# Nanobody mutations against an Mrr-like N-terminal domain

The binder covers two helices and the loop between them on the restriction system protein Mrr-like N-terminal domain-containing protein from an Actinomycetes bacterium. Phenylalanine, methionine and leucine side chains make a hydrophobic patch there, bordered by polar and charged residues.

Target sequence: MATSSSDSNLPSFNVLQEALLLMFKTFPGQSFTNLEIEKFVVQELGISDDAQKIPREKSRTELQYRLAWARTKAKGAGLIVRDGTKSWKSSP

Starting nanobody (VHH): QVQLVETGGGLVQAGGSLRLSCAASGRTSGIRNMAWFRQAPGTEREFVALITSNGLAFYADSVKGRFVISRDNDKNMAYLQMNSLKSEDTAIYYCGARVRRGFRGYLKASEYDYWGQGTQVTVSS

In silico complex, binder last:
């Protein structure tokens, strides 16, 4: 089954968001860094090495950019909170 | 098609440390997650820790901060370093391997496809 995505072979923002939220739902109370969230989403969705390398701006990849946005939206919806610098956990 | 063998169990005093090893053989390239579960008499296997193929680790609340799971994909090994051991850690420890996709059900023993025969850990006071 192919995941629907843009021409970049990256999953849509909604799919990335779902994978991110699955992580925090499965492991409530555990804190995860931005890198750990990226690793989880990559494995959960089978994101290829080539797709992981797609550049966005300066030192960011496209995946990192979209995941930053997904985290921001999840925080705005009250689903996750920061747990120190560049770390996140599920909302109480 | 995957065989798992646990080693490193034994008797240890409370407060002590033990390191468990799990050697995988056979068709190991498809293993996505390796995990440790434990079982005390009269209970079901309970999740302890898991590690993904790309190195992400997760822990049960009861062991967080005391146990460290690690993995060497080149050697097809998973390890569980158990520190600050308590009598309630006494159990048979089982290594499990999951080849299925997705994180749903990772904390349940029924979601793991292959198991070792277990290694006994006994923590004495």

All structures, and all verdicts on whether a mutation strengthens, weakens or maintains binding, come from computation rather than measurement. Numbering is sequential along each chain.

In the starting model, binder L56 and F58 of CDR2 together cover target M23, F27, F32, E36 and F40. From CDR3, F103 lies against target F27, F40 and E44, R104 against target L22, and L107 against target F27. Binder R32, N33, T52 and S53 surround target Q43, and binder N54 holds the backbone of target K39. Each design is built on and compared with the best so far, called the reference, which is initially the starting nanobody.

## Design 1: Y59E/Y106H

Y59E/Y106H is predicted to be harmless, with no clear gain, so the reference stands. In CDR2, E59 only grazes target Q30, as the tyrosine does. In CDR3, Y106 hardly reaches target Q43, whereas H106 rests on target T26 and F27. Binder F103 loses target F27, so one ring contact may simply replace another.

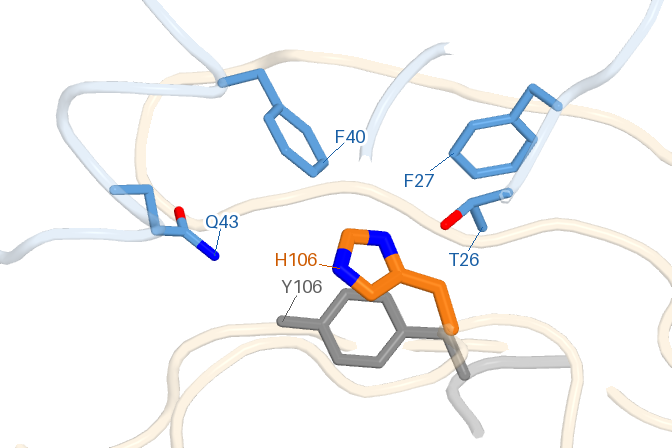
Y106H beside target T26, F27, F40 and Q43, with the old side chain gray, the new one orange and target residues blue. In every panel, a dashed line is a polar contact in that particular model; a bond that most other predictions lack is treated as absent in the text.

## Design 2: S53G

S53G leaves predicted affinity about the same and is not kept. This CDR2 serine hydrogen-bonds to target Q43 through both hydroxyl and backbone. Glycine retains the backbone bond, and the backbone of binder N54 gains a bond to the same glutamine, which may make up for the missing hydroxyl.

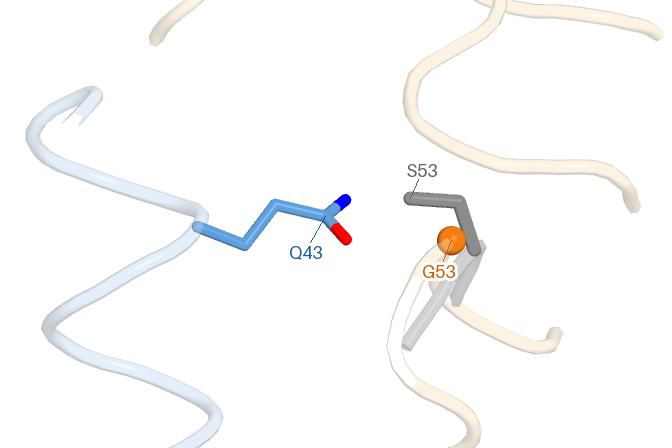
S53G beside target Q43.

## Design 3: N54T/F103R

N54T/F103R underperforms in silico and is dropped. The variant cannot be placed reliably, so its contacts are unknown. Arginine brings a charge to where F103 meets target F27 and F40, and threonine may not reproduce the hydrogen bond from N54 to the target K39 backbone. Either could be responsible.

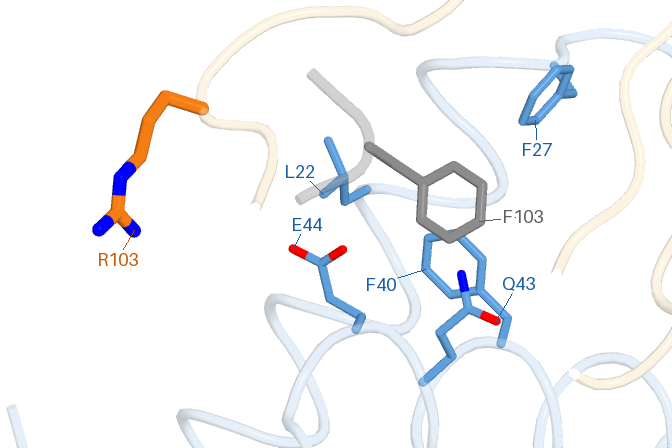
F103R laid onto the reference pose, near target L22, F27, F40, Q43 and E44.

## Design 4: F58R

The calculation is indifferent to F58R, and the reference stays. F58 sits among target M23, F27, F32 and F40. Arginine instead lies along target T26, F27 and P28 and hydrogen-bonds to the backbone of target K25 and T26, as suits a long chain with a polar tip. The pose shifts: binder L50 and T52 reach target F27, while target Q43 gains a bond to binder N54 but loses contacts with binder N33, T52 and S53. Gains and losses appear to cancel.

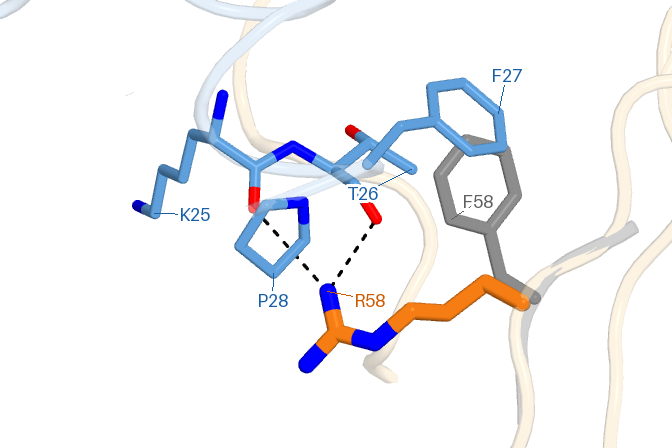
F58R with target K25, T26, F27 and P28, the old binder laid onto the new pose.

## Design 5: L50Y/R104M

Predicted affinity is lower with L50Y/R104M, which is set aside. In the reference, L50 of CDR2 skims target F27 and R104 leans on target L22. The variant has no dependable pose. Tyrosine might crowd the patch, or methionine might be a poor substitute for the longer, charged arginine.

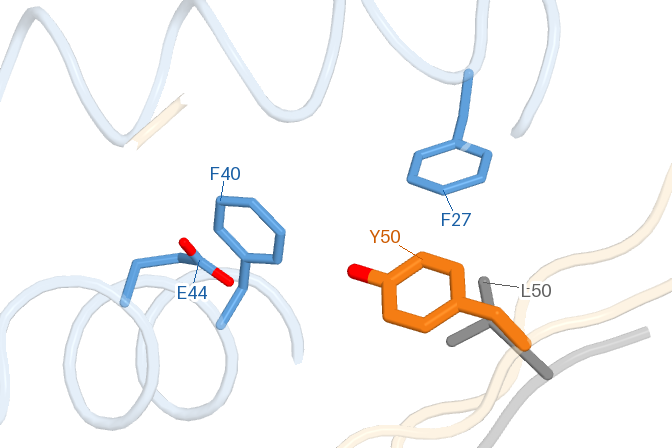
L50Y near target F27, F40 and E44.

## Design 6: R32W/F103I

R32W/F103I performs on a par with the reference in silico and is not adopted. In CDR1, tryptophan trades the arginine's hydrogen bond to the target Q43 backbone for packing against that residue. I103 loses target F27 but keeps target F40 and E44, including its backbone bond to the latter. An aromatic ring therefore seems optional at binder position 103.

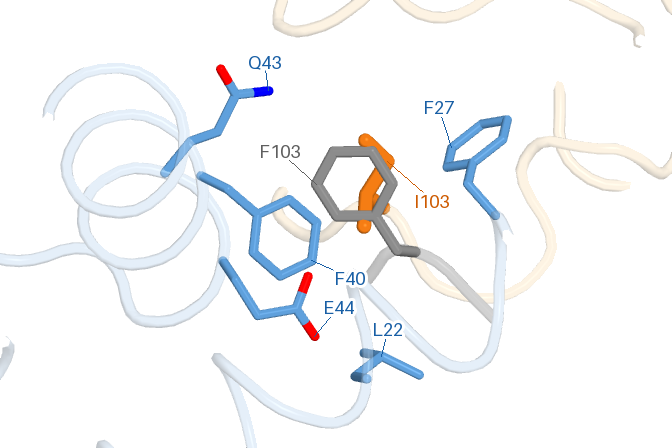
F103I among target L22, F27, F40, Q43 and E44.

## Design 7: F58N/R104Y

F58N/R104Y is disfavored by the calculation and is discarded. How it would sit is uncertain. A small polar asparagine is unlikely to replace the F58 ring among target M23, F27, F32 and F40, but the binder also loses the arginine beside target L22, and the effects cannot be separated.

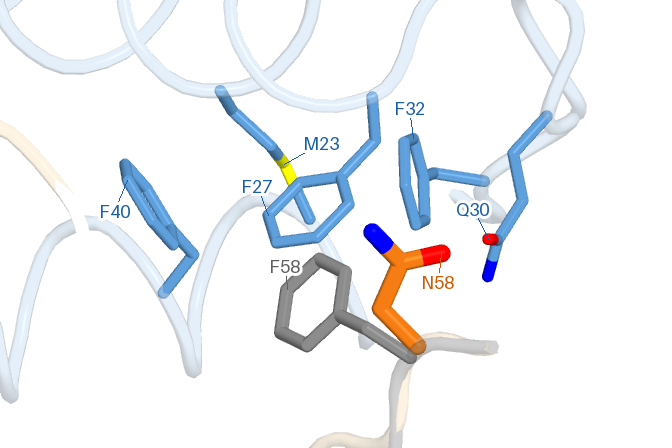
F58N laid onto the reference pose, with target M23, F27, Q30, F32 and F40.

## Design 8: V99Q/L107N

Predicted affinity is higher with V99Q/L107N, which becomes the reference. Neither new CDR3 residue touches the target steadily: V99 has no lasting contact to lose, and the L107 contact with target F27 disappears.

Elsewhere, binder N54 gains packing and a hydrogen bond with target Q43, and binder R101 reaches target L45. Binder N33 and the S53 backbone lose their bonds to target Q43, and binder F103 leaves target F27. These exchanges do not clearly explain the gain, which may involve the shape of CDR3.

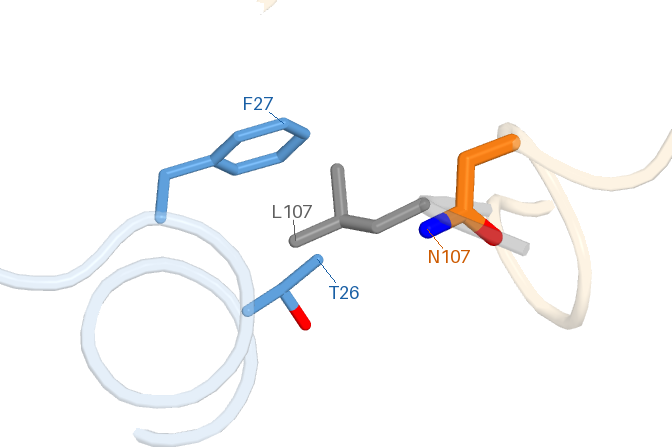
L107N near target T26 and F27.

## Design 9: L56F/Y106S

L56F/Y106S is predicted to destabilize the complex severely and is rejected. In the current reference, L56 fits against target E36, K39 and F40, and Y106 covers target T26 and F27. No trustworthy pose emerges for the variant. Phenylalanine may be too bulky against the helix, and serine too small to replace the tyrosine ring.

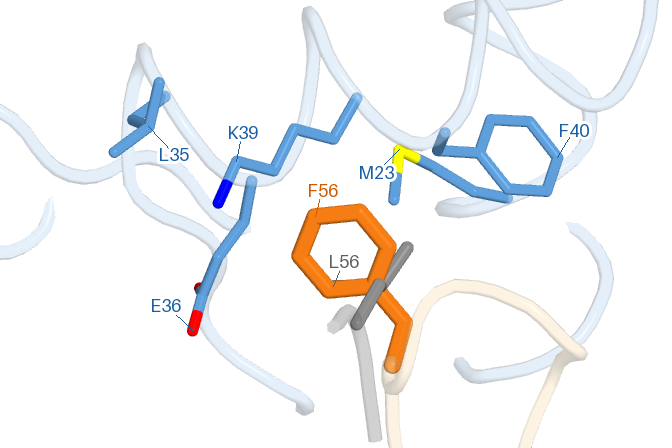
L56F beside target M23, L35, E36, K39 and F40.

## Design 10: R32M/F103I

R32M/F103I outperforms the reference in silico and is carried forward with V99Q/L107N. R32 is by now only marginally in contact with target Q43, whereas M32 packs against it and bonds to it through the binder backbone. F103 lies on target F40 and Q43, while I103 reaches target L22, F27 and F40, good partners for a branched hydrocarbon, and keeps the backbone bond to target E44.

Target Q43 also exchanges its contacts with binder N54 for ones with binder N33 and R101, and binder R104 forms a salt bridge with target E44. F103I also appears in the neutral design 6, but both position 32 and the background differ there, so neither mutation can take sole credit.

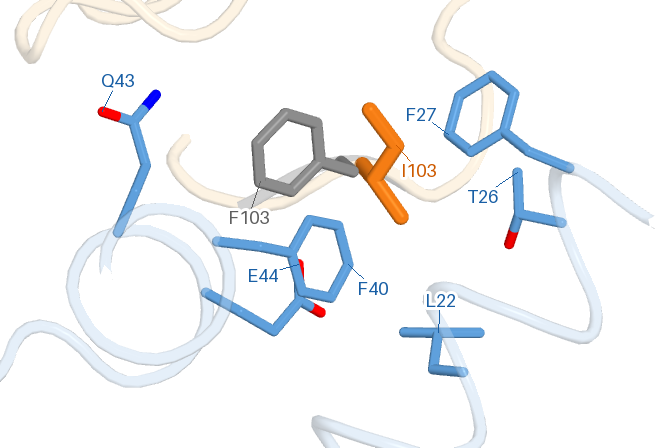
F103I among target L22, T26, F27, F40, Q43 and E44.

## Design 11: N54L/Y59F

With N54L/Y59F, predicted affinity is much lower, and the reference holds. L54 touches target K39 and V42 but cannot make the asparagine's hydrogen bond to the target K39 backbone. F59 loses the tyrosine's faint contact with target Q30. Binder T52 gains a bond to target Q43, but the bond from binder K64 to target Q30 and the R104 salt bridge both go. The new packing seems a poor return for the lost polar contacts.

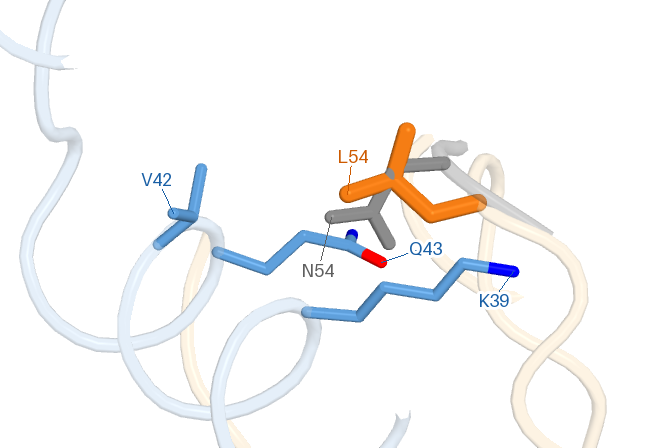
N54L beside target K39, V42 and Q43.

## Design 12: L56F/G102L

The calculation strongly disfavors L56F/G102L, and it is not retained. Its placement is unresolved. G102 in CDR3 passes close to target Q43 and E44, where a leucine could clash or strain the loop. A second large loss involving L56F casts suspicion on a ring against target E36, K39 and F40, though neither design isolates it.

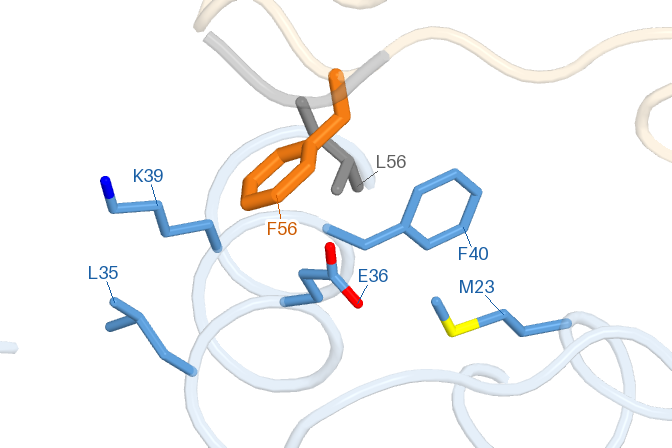
L56F with target M23, L35, E36, K39 and F40.

## Design 13: T52S/F58Q

T52S/F58Q is predicted to be very harmful and is dropped. The model settles on no clear arrangement. Serine removes a methyl group from the CDR2 residue that rests on target Q43, and glutamine puts an amide where F58 meets target M23, F27, F32 and F40. Both could weaken packing.

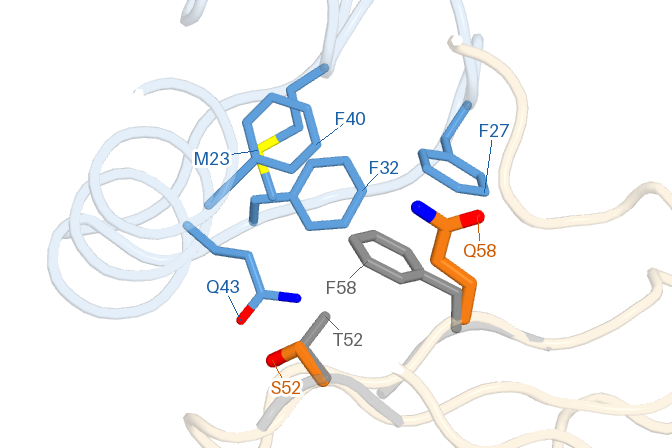
F58Q and T52S laid onto the reference pose, with target M23, F27, F32, F40 and Q43.

## Design 14: L56E/F58W

L56E/F58W underperforms by a wide margin in silico, leaving the reference in place. Without a reliable pose, only the old contacts offer clues. Glutamate would put a negative charge beside target E36 and the nonpolar target F40, and tryptophan may overfill the space that F58 occupies.

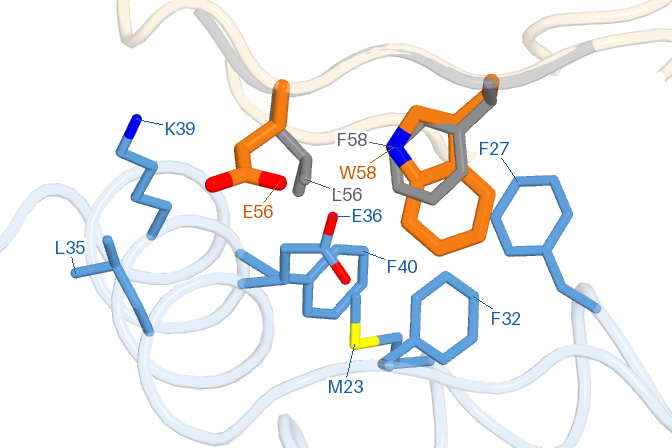
F58W and L56E laid onto the reference pose, near target M23, F27, F32, E36, K39 and F40.

## Design 15: R98S/Y106T

R98S/Y106T is predicted to destabilize the complex greatly and is not kept. Y106 covers target T26 and F27, whereas the shorter threonine only brushes the latter. Neither residue at CDR3 position 98 has a steady target contact, so any effect there is probably indirect. Binder F47 reaches target F27 and binder R101 bonds to target Q43, but binder M32 loses its bond to that glutamine, binder F58 leaves target F40, and binder K64 loses its bond to target Q30. The missing ring is a plausible contributor.

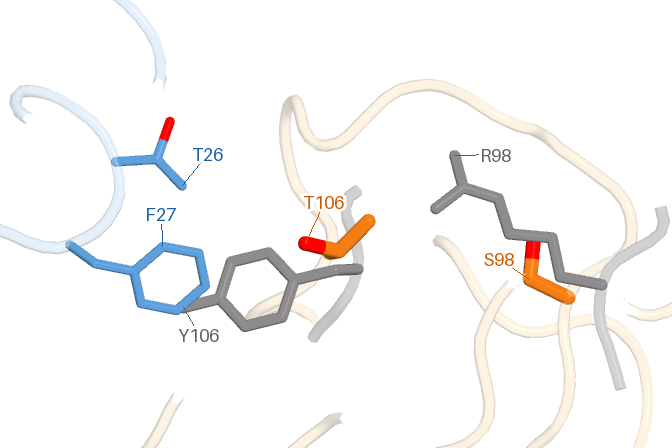
Y106T and R98S, shown with target T26 and F27.

## Design 16: M32T/G102Y

Predicted affinity is far lower for M32T/G102Y, which is rejected. T32 gives up the methionine's packing and backbone bond with target Q43, and Y102, for all its size, scarcely meets target E44. Binder F47 gains target F27, and binder Y106 gains target F40 and E44. Meanwhile, binder L56, K64 and R101 lose contacts with target K39, Q30 and Q43, respectively. Replacing the glycine may reshape CDR3, though the loss at position 32 could matter as much.

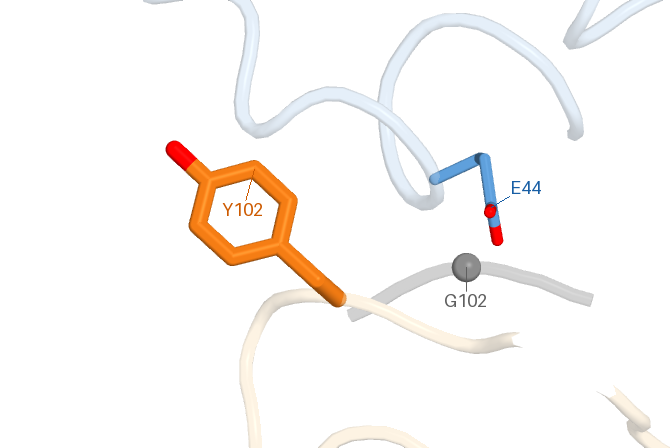
G102Y near target E44, the old binder laid onto the new pose.

## Design 17: F58L

F58L is predicted to be helpful and joins the reference. Leucine keeps target F27 and F32 while giving up target M23 and F40. Binder L56 picks up target M23, and the binder's Y59 backbone and framework D61 gain hydrogen bonds to target Q30, although the R104 salt bridge is lost. A smaller hydrophobic side chain may let this edge of the binder settle closer to the target loop.

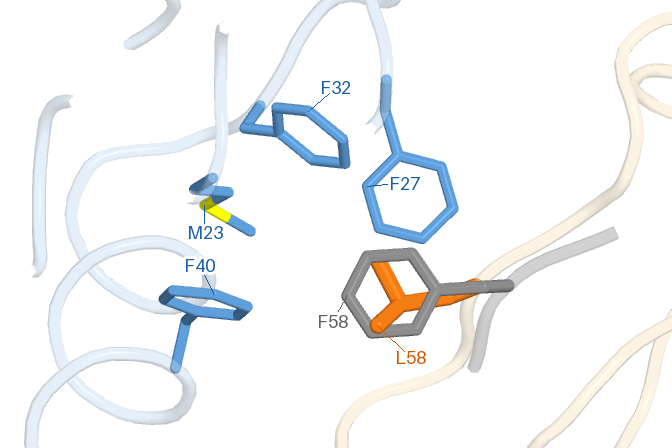
F58L among target M23, F27, F32 and F40.

## Design 18: M32L/R101D

M32L/R101D is disfavored by the calculation and is not adopted. L32 has no lasting target contact, so the backbone bond to target Q43 is gone. R101 in CDR3 lies along target Q43 and G46 and bonds to the target E44 backbone, whereas D101 keeps only the packing on Q43. Aspartate is shorter, cannot donate that hydrogen bond and may be repelled by the glutamate, but either mutation could account for the loss.

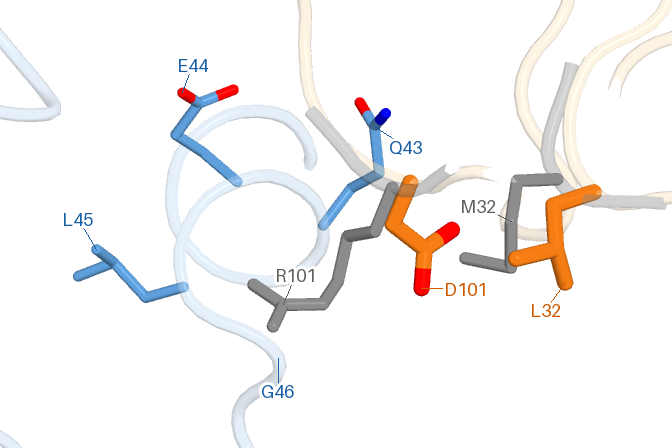
R101D and M32L near target Q43, E44, L45 and G46.

## The best design: R32M/F58L/V99Q/F103I/L107N

Design 17 is the best overall, combining V99Q/L107N, R32M/F103I and F58L. Its predicted affinity is far higher than that of the starting nanobody, and its interface is modelled with confidence.

Final sequence: QVQLVETGGGLVQAGGSLRLSCAASGRTSGIMNMAWFRQAPGTEREFVALITSNGLALYADSVKGRFVISRDNDKNMAYLQMNSLKSEDTAIYYCGARQRRGIRGYNKASEYDYWGQGTQVTVSS

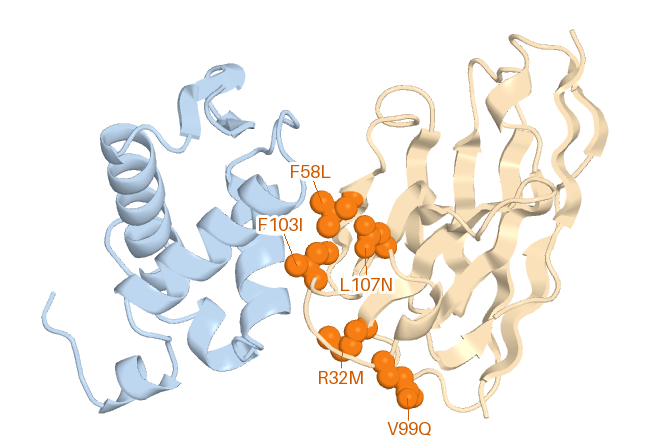
The final complex, with the target pale blue, the binder pale orange and the side chains that differ from the start as orange spheres.

## What this target wants from a binder

The predictions favor medium-sized aliphatic side chains over the hydrophobic patch formed by target L22, M23, F27, F32 and F40. Binder L56, L58 and I103 provide them, with the Y106 ring covering target T26 and F27. Leucine at 58 has the cleanest support, as the only improvement made by a lone mutation. Arginine there is tolerated, with a shifted pose.

Around the patch, the models favor hydrogen-bonding groups. The binder's M32 backbone, N33 and S53 bond to target Q43, with binder T52 packed alongside, though the S53 hydroxyl is dispensable. Binder N54 and R101 offer donors to the backbone of target K39 and E44, respectively, and the binder's I103 backbone also bonds to that glutamate. The binder's Y59 backbone, D61 and K64 hold target Q30.

The calculations disfavor designs with phenylalanine or glutamate at binder position 56, an amide or tryptophan at 58, bulk in place of G102, arginine at 103, or a small polar residue at 106. The same holds for those replacing N54, R101 or R104. These warnings all come from paired mutations, so they mark risks without assigning individual blame. Overall, the predictions favor compact hydrophobic packing at the center, with the hydrogen bonds around its rim preserved.